# Side-chain replacements in an antibody Fv against a BrnT family toxin

The target is a bacterial BrnT family toxin: MKIAGFDWDEGNWPKCGKHGVSRDEIEQVLLGTPAVMPDSTQDEPRMRAIGKTDVGRYAFLVFMLRKKDEKTWLRPISARYMHQKEVSHYENQI

The starting design is an antibody Fv: VH: QVQLQQSGPRLVRPSQTLSLTCAISGDSVTDVIVYWSWIRQSPSRGLEWLGRTYLILKWYNDYAVSVKSRITVNPDTSRNQFTLQLNSVTPEDTALYYCARAGDNDDSYSRSLFHYWGQGTLVTVSS VL: QSALTQPASVSGSPGQSITISCTGTSSNIGGNNYVNWYQQHPDKAPKVLLYEVSKRASGVSSRFSGSKSGNTASLTISGLQAEDQADYHCSSFARGDGVVFGGGTKLTVL

A model of the two together, with the target as the first chain:
Amino acid sequence: MKIAGFDWDEGNWPKCGKHGVSRDEIEQVLLGTPAVMPDSTQDEPRMRAIGKTDVGRYAFLVFMLRKKDEKTWLRPISARYMHQKEVSHYENQI
Amino acid sequence: QVQLQQSGPRLVRPSQTLSLTCAISGDSVTDVIVYWSWIRQSPSRGLEWLGRTYLILKWYNDYAVSVKSRITVNPDTSRNQFTLQLNSVTPEDTALYYCARAGDNDDSYSRSLFHYWGQGTLVTVSS
Amino acid sequence: QSALTQPASVSGSPGQSITISCTGTSSNIGGNNYVNWYQQHPDKAPKVLLYEVSKRASGVSSRFSGSKSGNTASLTISGLQAEDQADYHCSSFARGDGVVFGGGTKLTVL
């Protein structure tokens, strides 16, 4: 599946950055090789992602795919840095 | 126009596996962020969502707690259809079974808003 | 033993307004806005009337309106017409169980 880019608007920004993860960092994580799984606790088509920024800091993201203009876009929903305990647990599972 | 056409047996014996097929036209079963569901209807329980299959980055499934141990919903990409298998059926599984499509709507992100339904298949579980 | 409680039947005369209730819990109706209403005529599949509590599906008359308060959603049909005679189903996203439906309400137009 080919992703056309990121879907940012007033509905998700600056709200998605409220915990201090920058827009550039969110895009770095999603363009990398994040671990991705569905968020089945929501009725919206949300996905959870864990990955690293370019400088190696772990972030936990929620995003969805969105169809518009006959293309598929990544729409970030929320983002935060992971606490060290979370990083350690994640790394022990891979 | 999206259309859903159901097929499968109308009589199943207790303890056997109920198997139904939903053929899709006007869309692809591999359409991303589209949710292919099975829903059943009986006089005593009304409508009851059973489960779904969907493609985002890979194939995923969600199943209702009440049937999770017995249900499988699979895509069949070569035939552009999806299937229901419900194991170990009892007479309480007698119902009118529907396939349904959710997602990919202009005004909704909901995975649980079913715009398209099959014609329904009345399945009787009896000896 | 539907997860959402609806009255089994409601009746009204042409031109009147009627309301159908749908009561759940904080894990479904009370906890989200993904509450939908379907109309089902005899021997036909359900058809979307309302979604997200109060939004009308394409082609649905403004005579159909929806609201919710706490754990209860309501469908109101004004200017009742003979063709409104049908079964009406509510549904909600339910945390931990996907989608739940009400037991259905049979509307009779007298």

The site combines strand residues of the toxin, including Val36 to Pro38, Met47 and Met64 to Lys67, with its N-terminal Met1 and an acidic loop running from Asp39 to Pro45. Binder residues are marked HC (heavy chain) or LC (light chain), and unmarked residues belong to the target. Numbering is sequential along each chain, not by an antibody scheme.

Nothing here is measured; all structures and outcomes are computed. Each design is built from and compared with the working design, the best one up to that point.

## 1. HC D31P/Y54R/Y60S

HC Asp31 forms a salt bridge with Lys67, HC Tyr54 grazes Pro38, and HC Tyr60 rests on Pro38 and Met47. Replacing them together is predicted to diminish binding greatly, so the start remains the working design. The model finds no reliable pose, and the loss cannot be assigned to any one replacement.

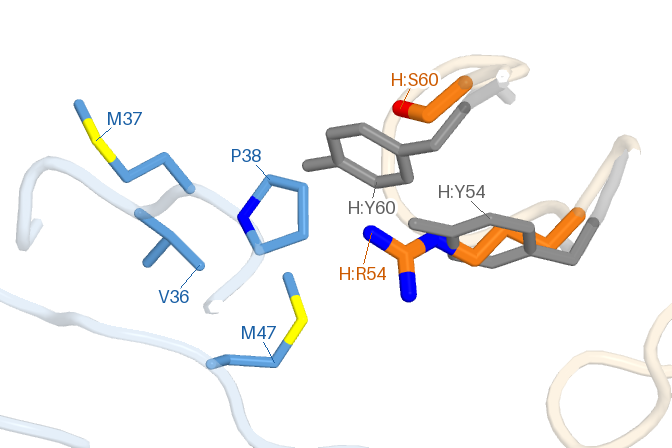
HC Y60S/Y54R laid onto the earlier pose near Val36, Met37, Pro38 and Met47, with old side chains gray, new ones orange and target residues blue. Throughout, dashed lines are the polar contacts of just the one model drawn; a bond that most other predictions lack is treated as absent in the text.

## 2. HC Y60W/N105L

HC Tyr60 covers Pro38 and Met47, while HC Asn105 has no lasting target contact. Computed binding goes up, and both replacements are carried forward. HC Trp60 also reaches Met37, whereas HC Leu105 stays off the target. The larger ring probably covers this nonpolar patch better, though its effect is not isolated.

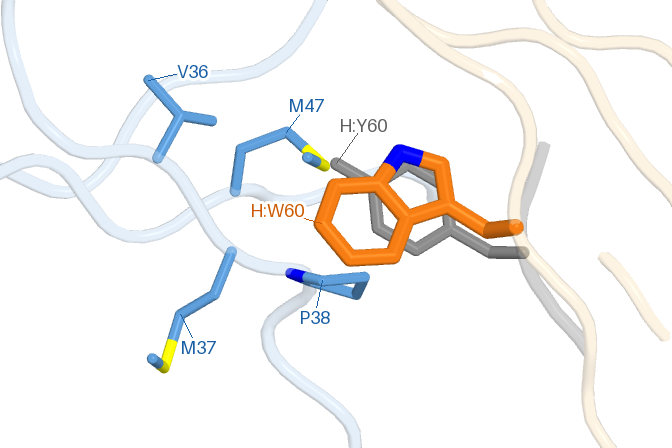
HC Y60W beside Val36, Met37, Pro38 and Met47.

## 3. HC Y54L/Y109D and LC Y34R

HC Tyr54 brushes Pro38, and HC Tyr109 lies against Pro45, Met64 and Arg66. LC Tyr34 contacts Asp43 and hydrogen-bonds to Glu44. Predicted affinity falls sharply, and the design is set aside. No dependable pose emerges; lost aromatic packing is a plausible cause, but the responsible position is unclear.

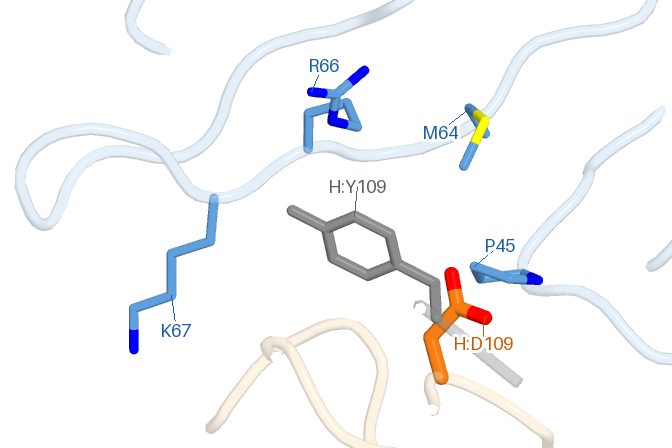
HC Y109D with Pro45, Met64, Arg66 and Lys67.

## 4. LC Y34N/F93S/R95H

Along the acidic loop, LC Tyr34 meets Asp43 and Glu44, LC Phe93 spans Thr41 to Asp43, and LC Arg95 touches Thr41. By the model, this design is less likely to bind, and it is dropped. LC Asn34 and LC Ser93 hydrogen-bond to Asp43, but LC His95 loses Thr41, and packing on Gln42 and Glu44 recedes. Small polar groups seem not to repay the surface given up.

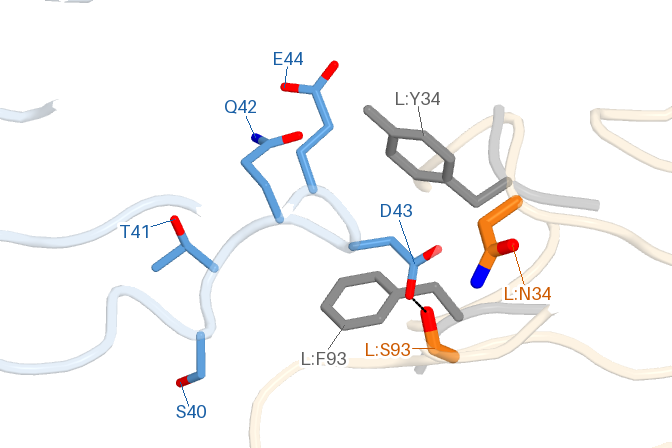
LC F93S/Y34N along the target loop from Ser40 to Glu44.

## 5. LC F93R

The ring of LC Phe93 lies across Thr41, Gln42 and Asp43. With arginine there, computed binding goes down steeply, so phenylalanine stays. The complex cannot be placed with confidence. Despite the nearby acids, this position appears to need nonpolar packing more than positive charge, consistent with design 4.

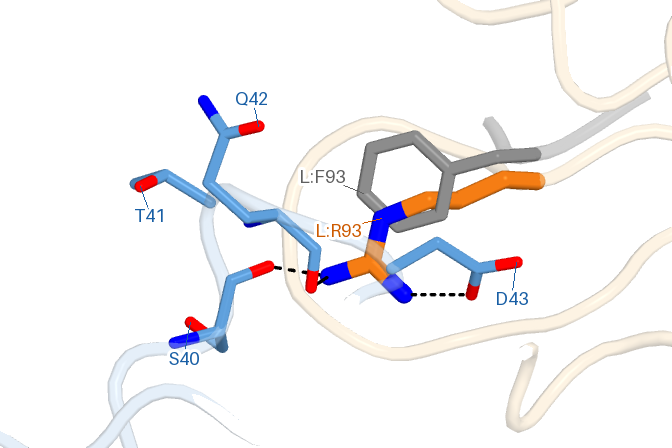
LC F93R near Ser40, Thr41, Gln42 and Asp43.

## 6. LC R95I

LC Arg95 leans on Thr41. Predicted affinity is essentially unchanged, and the replacement is not kept. LC Ile95 only skims Thr41, which suggests that this contact contributes little.

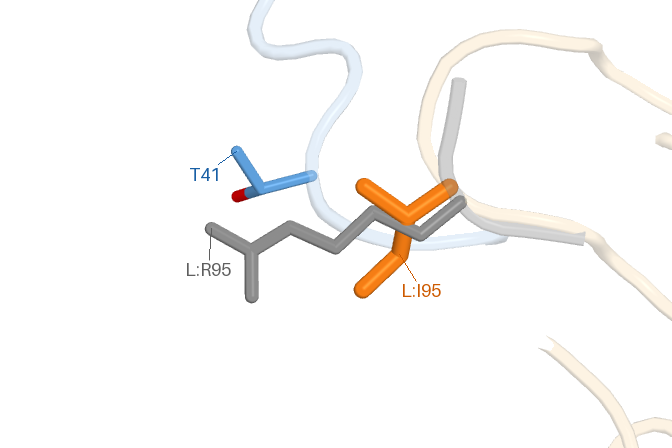
LC R95I next to Thr41.

## 7. HC L57V/R111K and LC Y34N

HC Leu57 contacts Met1 and Val36. HC Arg111 hydrogen-bonds to the backbone of Gln42 and Asp43 and, like LC Tyr34, lies against Asp43 and Glu44. Computed binding holds about level, and the working design stands.

HC Lys111 preserves the backbone bonds, although it and LC Asn34 both lose Glu44, and HC Val57 scarcely reaches its partners. The retained hold on the loop's backbone may explain the tolerance.

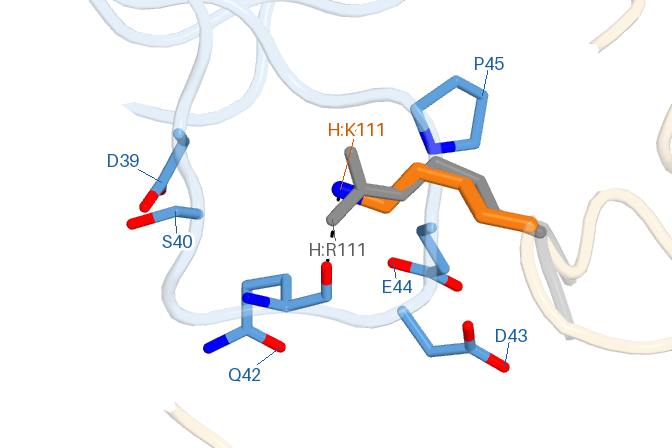
HC R111K with Asp39, Ser40 and Gln42 to Pro45.

## 8. HC Y54R

HC Tyr54 makes only glancing contact with Pro38. Arginine alone is predicted to diminish binding severely and is rejected. No reliable pose results, and so slight a contact does not explain the loss; the ring may support neighboring binder side chains. This replacement could be enough to account for design 1.

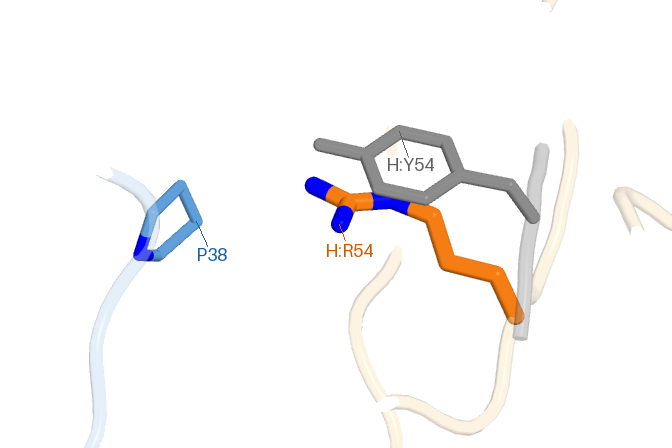
HC Y54R beside Pro38.

## 9. HC I33F/Y35T/L57I

HC Ile33 sits against Pro45 and Leu65 to Lys67, HC Tyr35 grazes Pro45, and HC Leu57 meets Met1 and Val36. The model rates this design about as likely to bind, and it is not adopted. HC Phe33 trades Pro45 for Thr72, HC Thr35 leaves the target, and HC Ile57 keeps only Met1. Contacts from HC Asp31, HC Val32 and HC Asp104 to Lys67 also slip, perhaps offset by new packing on Thr72 and by HC Val32 on Leu65.

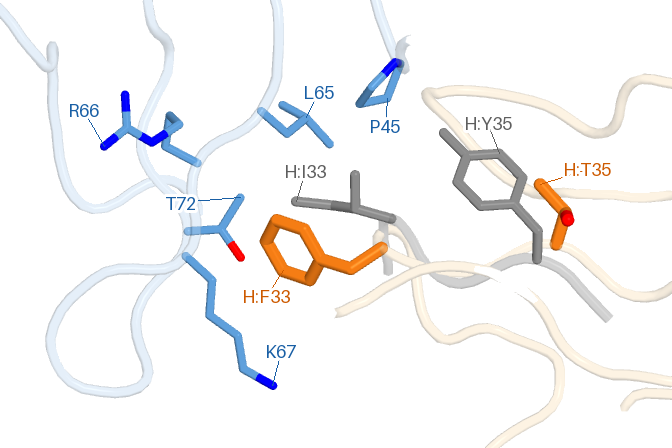
HC I33F/Y35T near Pro45, Leu65 to Lys67 and Thr72.

## 10. HC D104S

HC Asp104 forms a salt bridge with Lys67. Predicted affinity hardly moves, so aspartate remains. HC Ser104 retains just a faint contact. The ion pair seems dispensable, as is common when water competes for the charges.

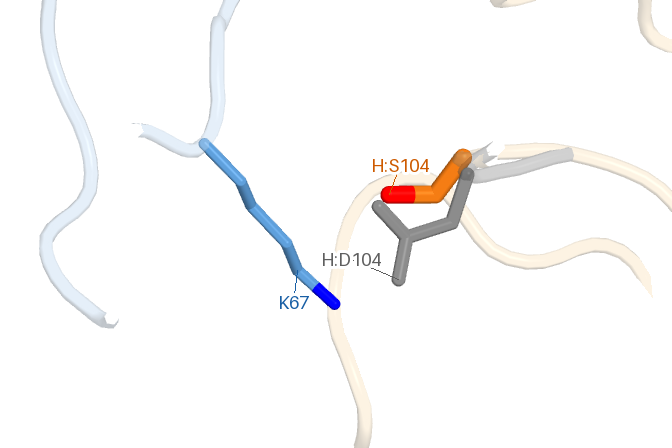
HC D104S next to Lys67.

## 11. HC L55F and LC Y34R/R95Q

HC Leu55 brushes Met1, LC Tyr34 contacts Asp43 and Glu44, and LC Arg95 rests on Thr41. The combination is predicted to boost binding and becomes the working design.

LC Arg34 forms salt bridges with Asp43 and Glu44, while HC Phe55 and LC Gln95 have little or no target contact. Charge pairing is the likeliest reason, though it is not isolated. The result also suggests that the heavy-chain replacements drive the loss in design 3.

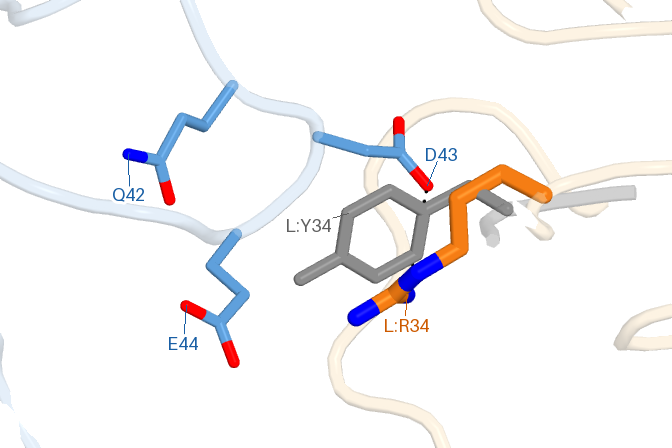
LC Y34R with Gln42, Asp43 and Glu44.

## 12. HC D31P/L57I/Y109R

HC Asp31 pairs with Lys67, and HC Leu57 touches Met1 and Val36. HC Tyr109 lies on Pro45, Met64 and Arg66, hydrogen-bonding to the last. Predicted affinity falls, and the design is discarded.

HC Ile57 keeps its partners, but HC Pro31 loses the salt bridge and HC Val32 its backbone bond to Lys67. HC Arg109 packs only against Met64 and brings positive charge close to Arg66. Repulsion and lost contacts may both contribute.

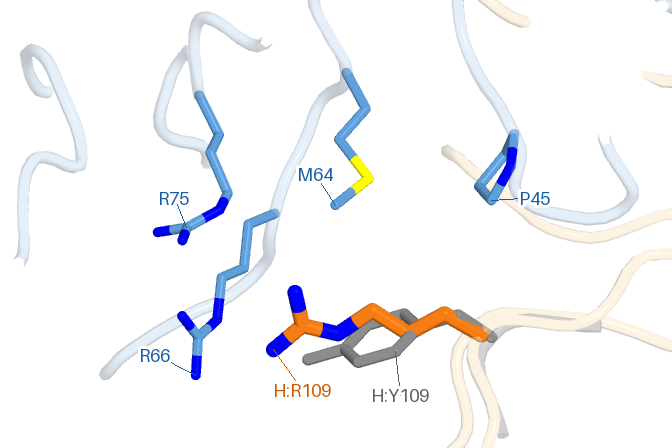
HC Y109R near Pro45, Met64, Arg66 and Arg75.

## 13. HC I33S/Y35L

HC Ile33 contacts Pro45, Leu65 and Arg66, and HC Tyr35 also meets Pro45. Computed binding goes down, so neither replacement is kept. HC Ser33 merely grazes Lys67, as HC Leu35 does Pro45. Since design 9 tolerates losing HC Tyr35, the missing hydrophobic bulk at HC 33 is the more probable cause.

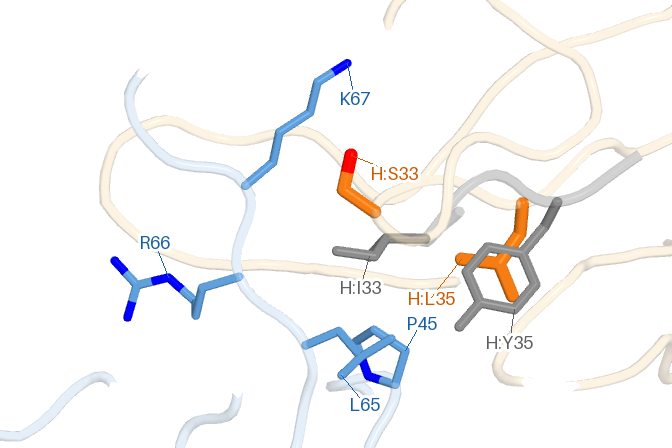
HC I33S/Y35L beside Pro45 and Leu65 to Lys67.

## 14. LC R34D

LC Arg34 pairs with Asp43 and Glu44. Reversing its charge makes the Fv less likely to bind, by the model, and arginine is retained. LC Asp34 loses the salt bridges and puts a negative charge near Asp43, supporting the inference that charge matters here.

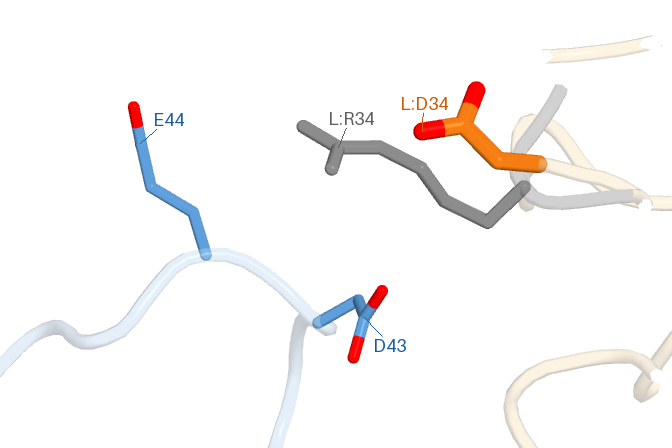
LC R34D with Asp43 and Glu44.

## 15. HC L105N/Y109N and LC R34Y

HC Leu105 has no stable target contact, HC Tyr109 covers Pro45, Met64 and Arg66, and LC Arg34 engages Asp43 and Glu44. These replacements are predicted to diminish binding and are left behind. HC Asn105 remains off the target, HC Asn109 keeps only Pro45, and LC Tyr34 hydrogen-bonds to Gln42 but cannot form salt bridges. Either the lost ring or the lost charge could be responsible.

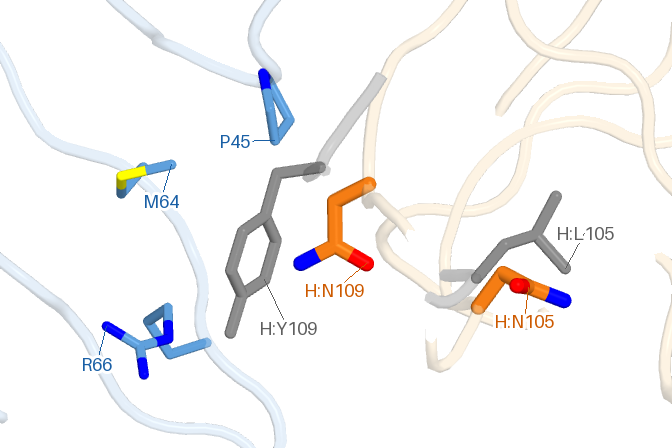
HC Y109N/L105N with Pro45, Met64 and Arg66.

## 16. HC L57F

HC Leu57 lies against Met1 and Val36. Predicted affinity rises, and the replacement is kept. HC Phe57 holds those contacts and reaches Phe63. The ring probably fills this hydrophobic patch more fully than leucine, valine or isoleucine can.

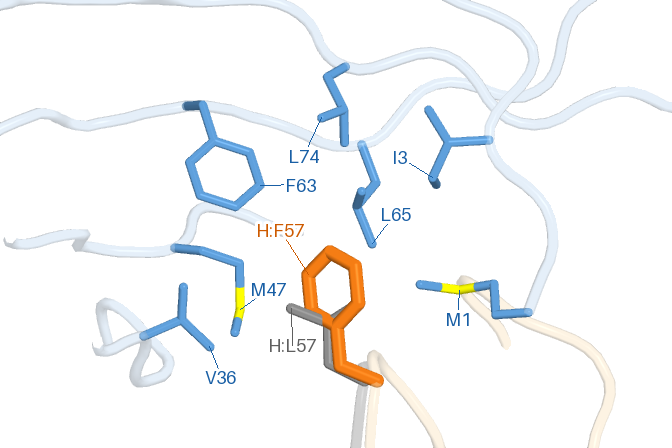
HC L57F among Met1, Ile3, Val36, Met47, Phe63, Leu65 and Leu74.

## The final design and what the target wants

Design 16 is the best overall, with predicted binding far above that of the start. It carries HC L55F/L57F/Y60W/N105L and LC Y34R/R95Q.

Its sequence is: VH: QVQLQQSGPRLVRPSQTLSLTCAISGDSVTDVIVYWSWIRQSPSRGLEWLGRTYFIFKWWNDYAVSVKSRITVNPDTSRNQFTLQLNSVTPEDTALYYCARAGDLDDSYSRSLFHYWGQGTLVTVSS VL: QSALTQPASVSGSPGQSITISCTGTSSNIGGNNRVNWYQQHPDKAPKVLLYEVSKRASGVSSRFSGSKSGNTASLTISGLQAEDQADYHCSSFAQGDGVVFGGGTKLTVL

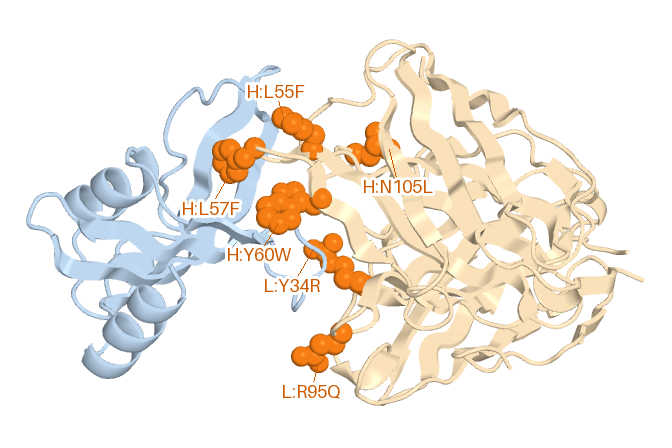
The whole final complex, with the target pale blue, the binder pale orange and side chains that differ from the start as orange spheres.

On the nonpolar strand surface, the predictions favor large hydrophobic side chains: phenylalanine at HC 57 against Met1, Val36 and Phe63, and probably tryptophan at HC 60 over Val36 to Pro38 and Met47. Combined replacements also point to keeping a bulky nonpolar residue at HC 33 and tyrosine at HC 109, along Met64 to Lys67. HC Tyr54, by Pro38, is best retained despite its modest contact.

At the acidic loop, the predictions favor arginine at LC 34 facing Asp43 and Glu44, phenylalanine at LC 93, and preserved hydrogen bonds from HC Ser110, HC Arg111 and HC Ser112 around Asp43. LC 95 and HC 104 appear more permissive.

The predictions argue against arginine at HC 54 or LC 93 and an acid at LC 34. Less directly, they also disfavor a small polar residue at HC 33 and charged or small polar residues at HC 109.